Side-chain edits in a minibinder against a UspA domain-containing protein

The target is a UspA domain-containing protein from Actinomycetes.

Target sequence: MTIVIAYADTPPGHAAVTAAVAESREGEKVVIVPAVRGERVPEVAEVETRWPDLVGRVEVERGDLGDPSDTVIQVSQRLDARLIVLGLRARTPVGKLVFGSTAQRILLDATCPVLAVKPTVEGL

Starting binder sequence: DKKYGITKDGLIEITHPKEVVRFLVFTRVFIDKKDGKPKKMLTFYLQDKNGKVLDPVFAIFNEKDKAIKIIN

The two are predicted to dock like this:
């Protein structure tokens, strides 16, 4: 079984990894797909340090498709993922949450459920 | 007061009770009887920090118009 994360190096993206850990079963593979063009791609060791529960079961897939949403969908289908996890952006005023354009494209094209999470309070 | 809508930019926007921390979203394709064309239905299950599922939200995406309509 595999969980795919549409990853950003931001509080929402970090919340997505934390949520994926909580949703994962013992030994289940977690695959990080960078979902922000031009953002630094984390190394596996860096991810394992930040989220020790992922040691030995996390991979990072570097996208070479033009659109990050296409990369997330392709990886999720290739690996037969049961869940895609992503973070939501808060929109002021008044606690509104918005699916960004990449997230919305993932929702529309996903063939498995998508778990979307808000940023953690501590990470704001 | 539930506020599920579309931003000026065409993006899905949800106002949520403070206890909601997760949205589990399922997308299905169906054939619209009105015009015989495939459409996408999105179902959003809202969950609190304890995993309690609140009232779902339904939306339909019309590929022709590139528009999403909340139907719940």
């Amino acid at each position: 079984m595999t969980i795919v994360i549409a990853y950003a190096d931001t509080p929402p993206g970090h919340a997505a990894v934390t949520a994926a850990v909580a949703e994962s079963r013992e030994g289940e593979k977690v695959v990080i797909v960078p979902a922000v063009r031009g953002e630094r791609v984390p190394e596996v060791a860096e991810v394992e340090t930040r989220w020790p529960d992922l040691v030995g079961r996390v991979e990072v897939e570097r996208g070479d498709l033009g659109d990050p949403s296409d990369t997330v969908i392709q990886v999720s289908q290739r690996l037969d993922a049961r869940l895609i996890v992503l973070g939501l952006r808060a929109r002021t005023p008044v606690g509104k949450l918005v699916f960004g354009s990449t997230a919305q494209r993932i929702l529309l094209d996903a063939t498995c459920p998508v778990l979307a999470v808000k940023p953690t309070v501590e990470g704001l | 007061d539930k506020k599920y809508g579309i931003t000026k930019d065409g993006l899905i926007e949800i106002t949520h009770p403070k206890e909601v921390v997760r949205f589990l979203v399922f997308t299905r394709v169906f054939i619209d009887k009105k015009d015989g064309k495939p459409k996408k239905m999105l179902t959003f299950y809202l969950q609190d920090k304890n995993g309690k599922v609140l009232d779902p939200v339904f939306a339909i995406f019309n590929e022709k118009d590139k528009a999403i309509k909340i139907i719940n």

All structures and outcomes described here are computed predictions, and none has been measured in an experiment.

The first step makes the edit R22Y in the binder's third strand, where R22 forms a salt bridge with target E23 and rests against target L115 and V117. Predicted affinity rises, and this variant becomes the working design. Y22 loses the salt bridge but keeps both nonpolar contacts, while binder F61 reaches target Q104 and binder D65 settles beside target L108 and D109. The gain may come from an aromatic ring suiting the two aliphatic side chains, or from these shifts elsewhere.

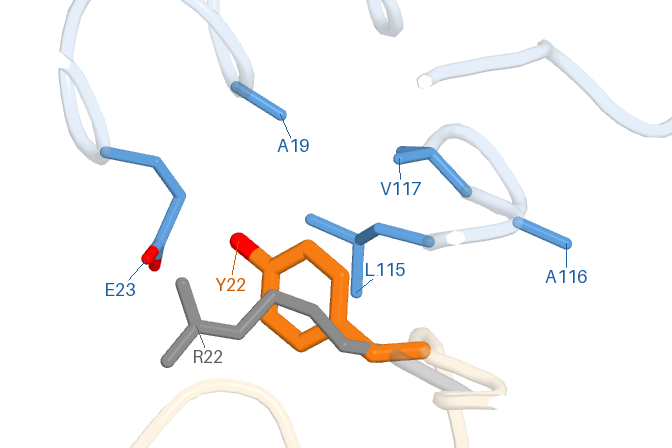
R22Y beside target E23, L115 and V117, with the old side chain in gray, the new one in orange and target residues in blue. Only one of the repeated predictions is pictured each time, with dashes for its possible hydrogen bonds; the description keeps to bonds found in a majority of the models.

The next step combines I12T, H16Y and L24V. In the second strand, I12 packs against target F99 and makes backbone hydrogen bonds to it and to target Q104. The loop residue H16 contacts target G95 and K118, and L24, in the third strand, lies on target L115. Predicted affinity falls sharply, so the working design stands. Y16 adds contacts, but T12 keeps only the backbone bond to F99 and V24 hardly reaches L115. Lost hydrophobic packing on both strands is a plausible cause, though no edit is isolated.

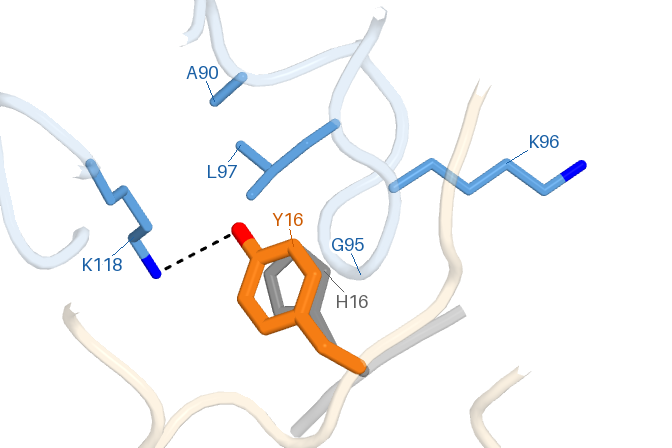
H16Y with target G95, K96, L97 and K118.

H16Y is then paired with Y22R and F44I. Binder H16 lies against target G95 and K118, Y22 against target L115 and V117, and F44, in the fourth strand, against target F99 and L107. The combination is predicted to be neutral and is not carried forward. Y16 adds target K96 and L97, R22 regains its salt bridge, and I44 only grazes F99. Gains and losses may be cancelling.

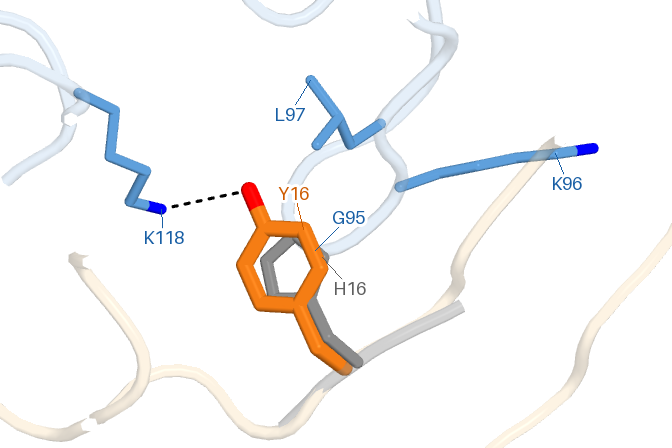
H16Y among target G95, K96, L97 and K118.

L11G changes a second-strand leucine that lies across target V98, G100 and S101. The edit is predicted to be deleterious and is dropped. G11 makes only marginal contact with this stretch. Glycine offers no side chain to bury and favors strands poorly, and either could account for the loss.

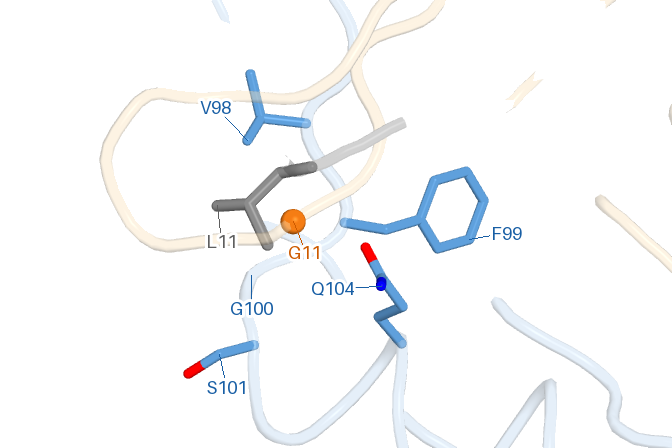
L11G beside target V98, F99, G100, S101 and Q104.

L11F, I12V and V21F come together. Binder L11 covers target V98, G100 and S101, I12 packs against target F99, and V21, in the third strand, touches target T120 and pairs its backbone with target K118. A large fall in predicted affinity rules the set out. F11 reaches target R89, V12 still touches F99, and F21 leans on K118, while binder T7, H16 and F61 lose packing. The larger rings may unsettle the fit, but the contacts do not clearly explain so great a loss.

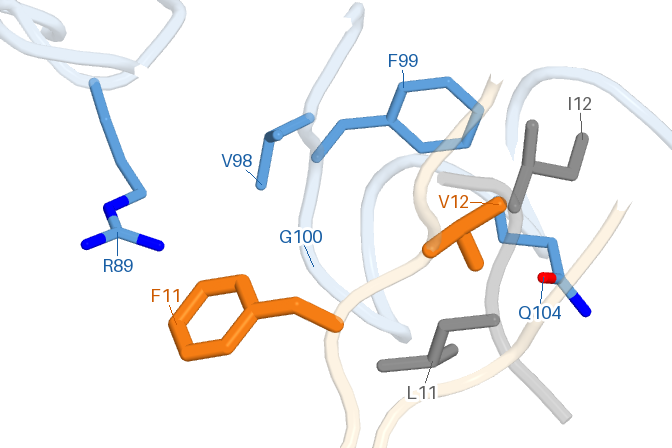
L11F and I12V near target R89, V98, F99 and Q104, with the old binder overlaid on the new pose.

D65Y alters a binder loop residue that touches target L108 and sits near the like charge of target D109. Predicted affinity holds about level, and the working design keeps D65. Y65 packs against target R105, L108 and D109 and hydrogen bonds to D109. Extra contacts and the removal of a charge repulsion bring no evident gain here.

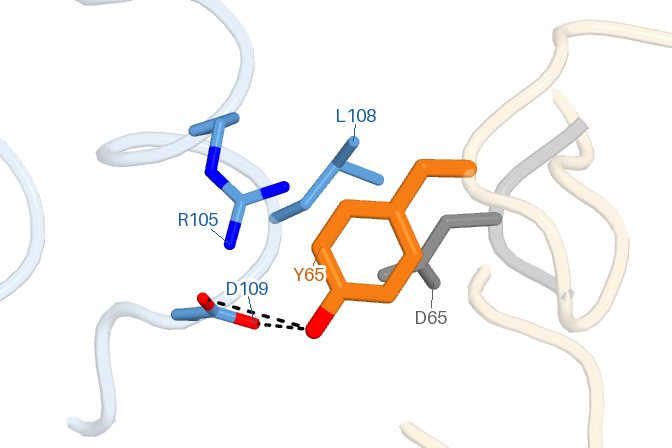
D65Y with target R105, L108 and D109.

D65I replaces the same aspartate beside target L108 and D109. This edit is predicted to be strongly deleterious and is discarded. The binder can no longer be placed reliably on the target, so there are no new contacts to read. Since tyrosine is tolerated, the lost charge is an unlikely cause. A β-branched, wholly nonpolar residue may instead fit this loop badly.

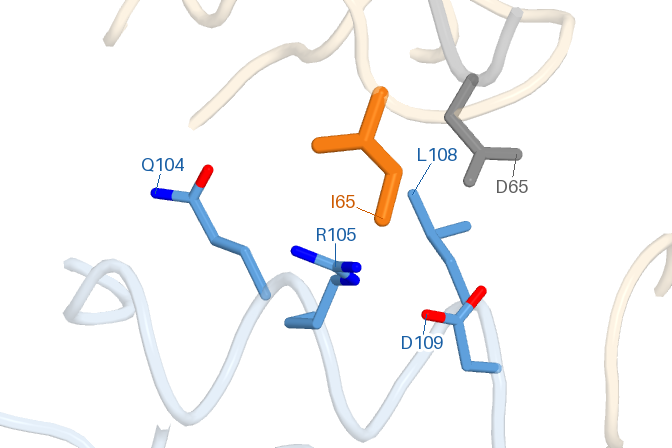
D65I with target Q104, R105, L108 and D109.

T15Q changes a second-strand residue that only brushes target G95 and K96. Predicted affinity falls, and T15 stays. Q15 is just as peripheral, but binder F61 and D65 lose contacts with the target helix carrying Q104 and L108. The local contacts do not explain the result, although threonine's preference for strands may matter.

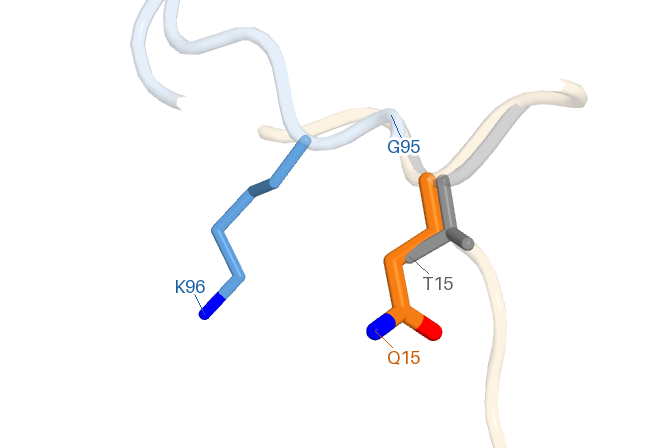
T15Q beside target G95 and K96.

V25E edits the third strand, where V25 packs against target L107 and pairs its backbone with target V114. Predicted affinity falls steeply, and the edit is rejected. No dependable bound arrangement emerges. The likely reason is the cost of stripping water from a carboxylate and placing it against a leucine, right where the two chains pair their strands.

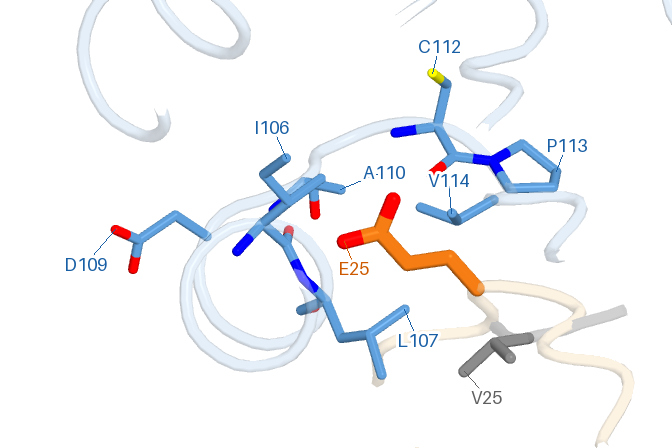
V25E overlaid on the earlier design's pose, near target L107, P113 and V114.

Another step joins L11G, H16K and F26I. Binder L11 touches target V98, G100 and S101, H16 touches target G95 and K118, and F26, in the third strand, rests on target P113. Together they are predicted to be strongly deleterious, and none is kept. I26 still meets P113, but G11 makes little contact and K16 has no lasting partner. L11G is unfavorable alone, and the lost loop contacts may add to its cost.

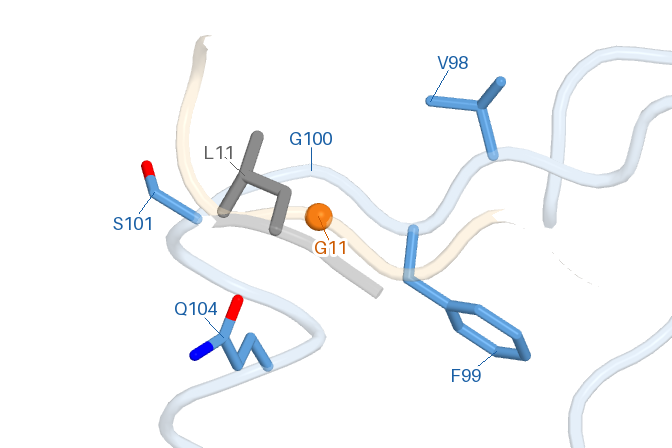
L11G with target V98, F99, G100, S101 and Q104.

H16V, F23Y and V25I follow. H16 lies on target G95 and K118, F23 projects from the third strand among target L88, L97 and F99, and V25 meets target L107. Predicted affinity falls, leaving the working design as it is. V16 loses the backbone bond to G95, Y23 trades packing against F99 for target A116, and I25 picks up F99. A looser loop or a hydroxyl in a nonpolar site could be responsible.

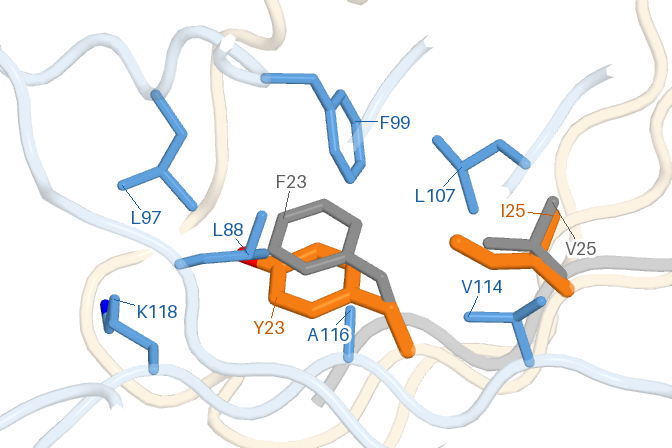
F23Y and V25I among target L88, L97, F99, L107 and A116.

T7M, F44Y and D65I are applied at once. T7, in the first strand, touches target V98, F44 touches target F99 and L107, and D65 touches target L108. The set is predicted to be strongly deleterious and is abandoned. Its position on the target is uncertain. D65I does the same alone, so little can be inferred about the other two edits.

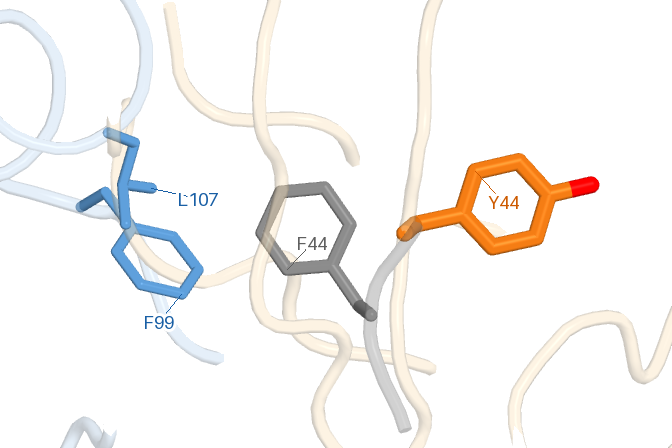
F44Y overlaid on the earlier design's pose, beside target F99 and L107.

The next edits are G5A, H16Y and F58K. G5 and F58, in the first and fifth strands, have no stable contact with the target, while H16 meets target G95 and K118. Predicted affinity falls a long way, and the variant is set aside. A5 and K58 remain off the interface, Y16 again adds target K96 and L97, and binder F61 and D65 lose contacts. Because H16Y also occurs in a neutral combination, disturbance of the binder's own fold by the other edits is a reasonable guess.

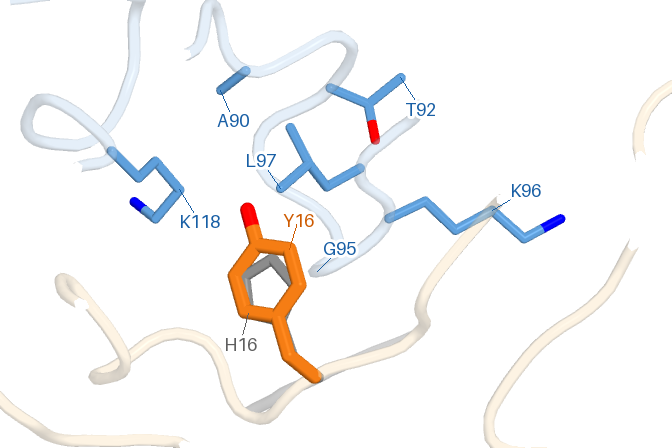
H16Y near target T92, G95, K96, L97 and K118.

D65N converts the aspartate beside target L108 and D109 into its amide. The edit is predicted to be neutral and is not adopted. N65 keeps the L108 contact without the like charge, suggesting again that this repulsion costs little.

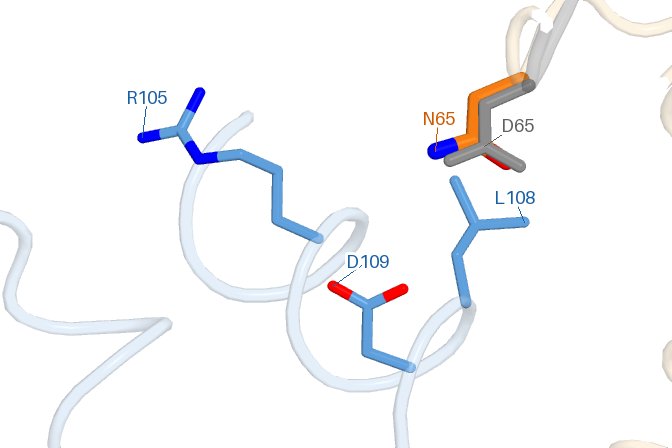
D65N with target R105, L108 and D109.

Y22R, T27K and P56I make up the next step. Y22 lies on target L115 and V117, T27 hydrogen bonds from the third strand to the backbone of target L107, and P56, in the fifth strand, has no regular target contact. The combination is predicted to be beneficial and becomes the working design. R22 restores the salt bridge to target E23. K27 packs against target L108 and hydrogen bonds to the backbone of target L108 and A110, at the end of a helix, where exposed carbonyls should suit a positive charge. I56 stays off the interface but may make a better strand than proline. The edits' separate shares are unknown.

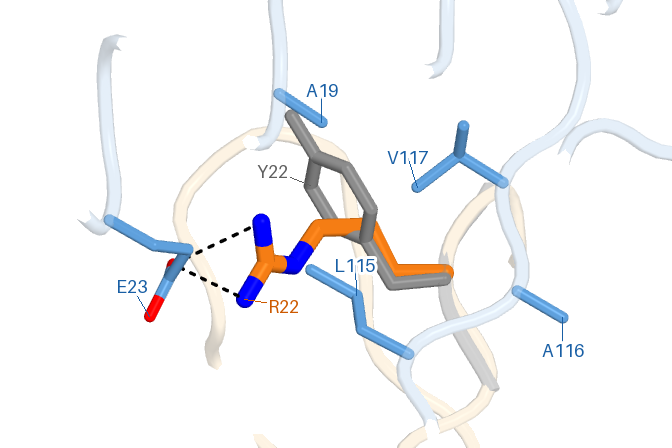
Y22R beside target E23, L115 and V117.

I12L changes the residue that packs against target F99 and makes backbone hydrogen bonds to target F99 and Q104. Predicted affinity is essentially unchanged, so I12 stays. L12 preserves all these interactions, suggesting that either nonpolar side chain of this size will serve.

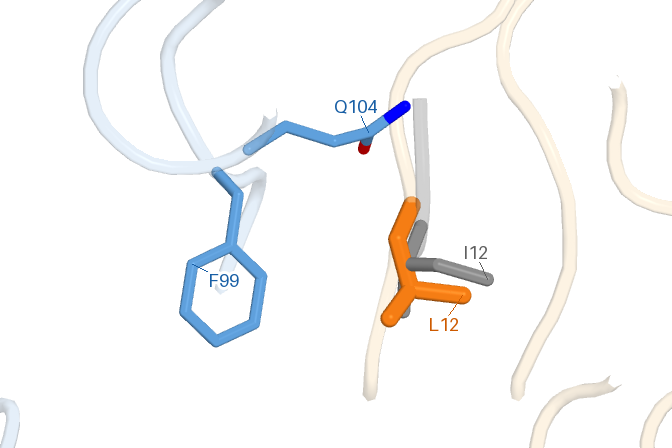
I12L with target F99 and Q104.

I14Q, K18I and K40G are made together. I14 pairs its second-strand backbone with target L97, and the loop residue K18 skims target V94. From the fourth strand, K40 packs against target L108, hydrogen bonds to its backbone and forms a salt bridge with target D109. Predicted affinity falls sharply, and the edits are dropped. I18 packs against V94, but Q14 loses the backbone pairing and G40 loses all the lysine's interactions. Either loss could explain the outcome.

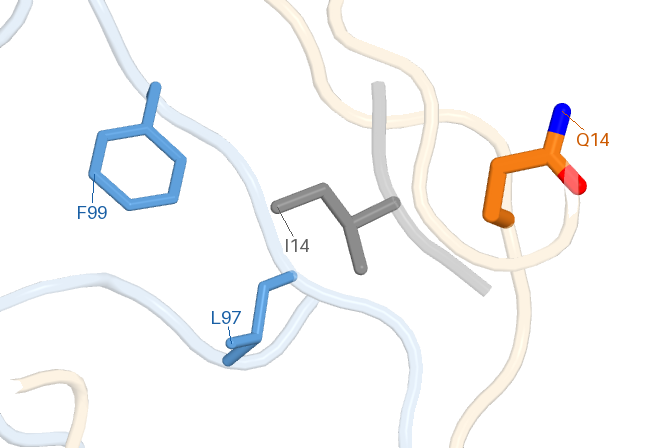
I14Q beside target L97 and F99.

H16S, R22K and F23L are tried next. H16 now contacts target G95, K96 and K118, R22 meets target E23 and L115, and F23 sits among target L88, L97 and F99. The set is predicted to be neutral, and the working design is retained. S16 keeps a hydrogen bond to K118 and K22 keeps the salt bridge, but L23 holds only its backbone pairing with target A116. New contacts, from binder I14 to target F99 and from the backbone of binder P17 and V20 to target K118, may compensate.

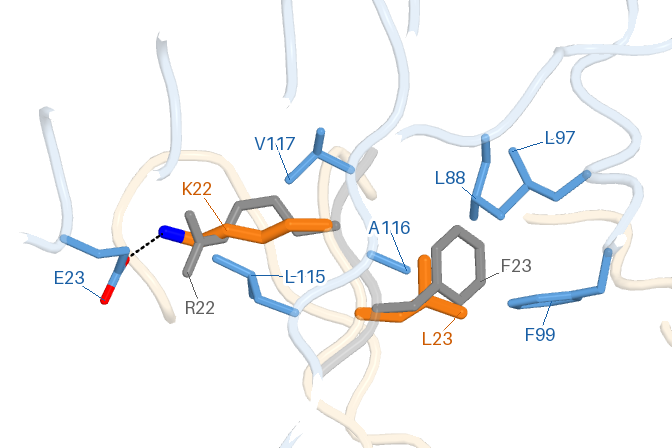
F23L and R22K with target E23, L88, L97, F99 and L115.

K27R replaces the lysine that packs against target L108 and bonds to the backbone of target L108 and A110. Predicted affinity stays about the same, and K27 is kept. R27 repeats those interactions and also touches target D109, so either long, positive side chain appears to suit the site.

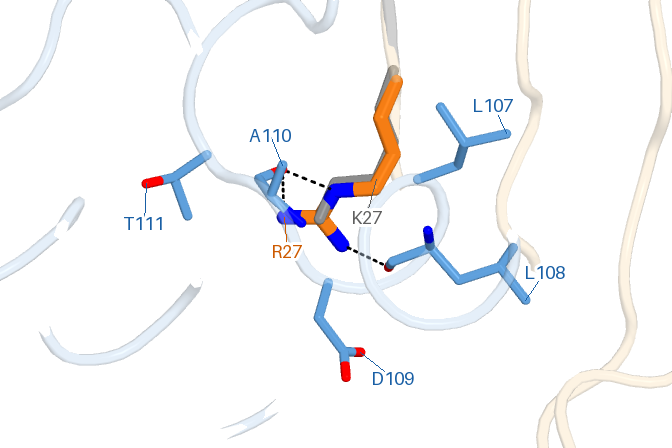
K27R near target L108, D109 and A110.

The best design of the series is the last working design: DKKYGITKDGLIEITHPKEVVRFLVFKRVFIDKKDGKPKKMLTFYLQDKNGKVLDIVFAIFNEKDKAIKIIN

It differs from the start only by T27K and P56I, since position 22 has returned to arginine. Its predicted affinity is much higher than that of the start, and its interface is modelled with confidence.

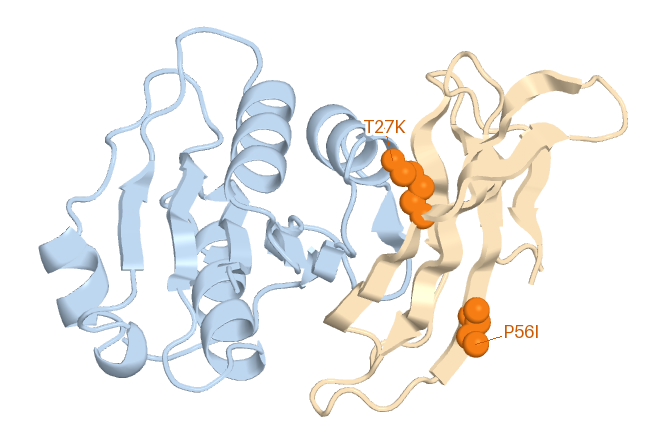
The whole final complex, with the target in pale blue, the binder in pale orange and side chains that differ from the start as orange spheres.

The predictions favor a binder that pairs backbones with two target segments, its second strand along target L97 to F99 and its third along target V114 to K118. Nonpolar side chains accompany this pairing: leucine at binder position 11, isoleucine or leucine at 12 against target F99, and valine at 25 against target L107. Binder F23, L24, F26, L42 and F44 extend that surface, although smaller aliphatic residues at 23 and 44 are tolerated in combination with other edits.

Around the end of the target helix at L108 and D109, the favored design has long, positive side chains, lysine or arginine at binder position 27 and lysine at 40. Away from the interface, it has isoleucine in place of proline at 56, an edit never assessed alone. Binder position 22 accepts either tyrosine against target L115 and V117 or a positive residue facing target E23. The predictions disfavor glycine at 11, glutamine at 15, glutamate at 25 and isoleucine at 65. Less certainly, because the evidence comes from combined edits, they also argue against trimming positions 12, 24 and 40, placing a polar residue at 14, or altering binder G5 and F58.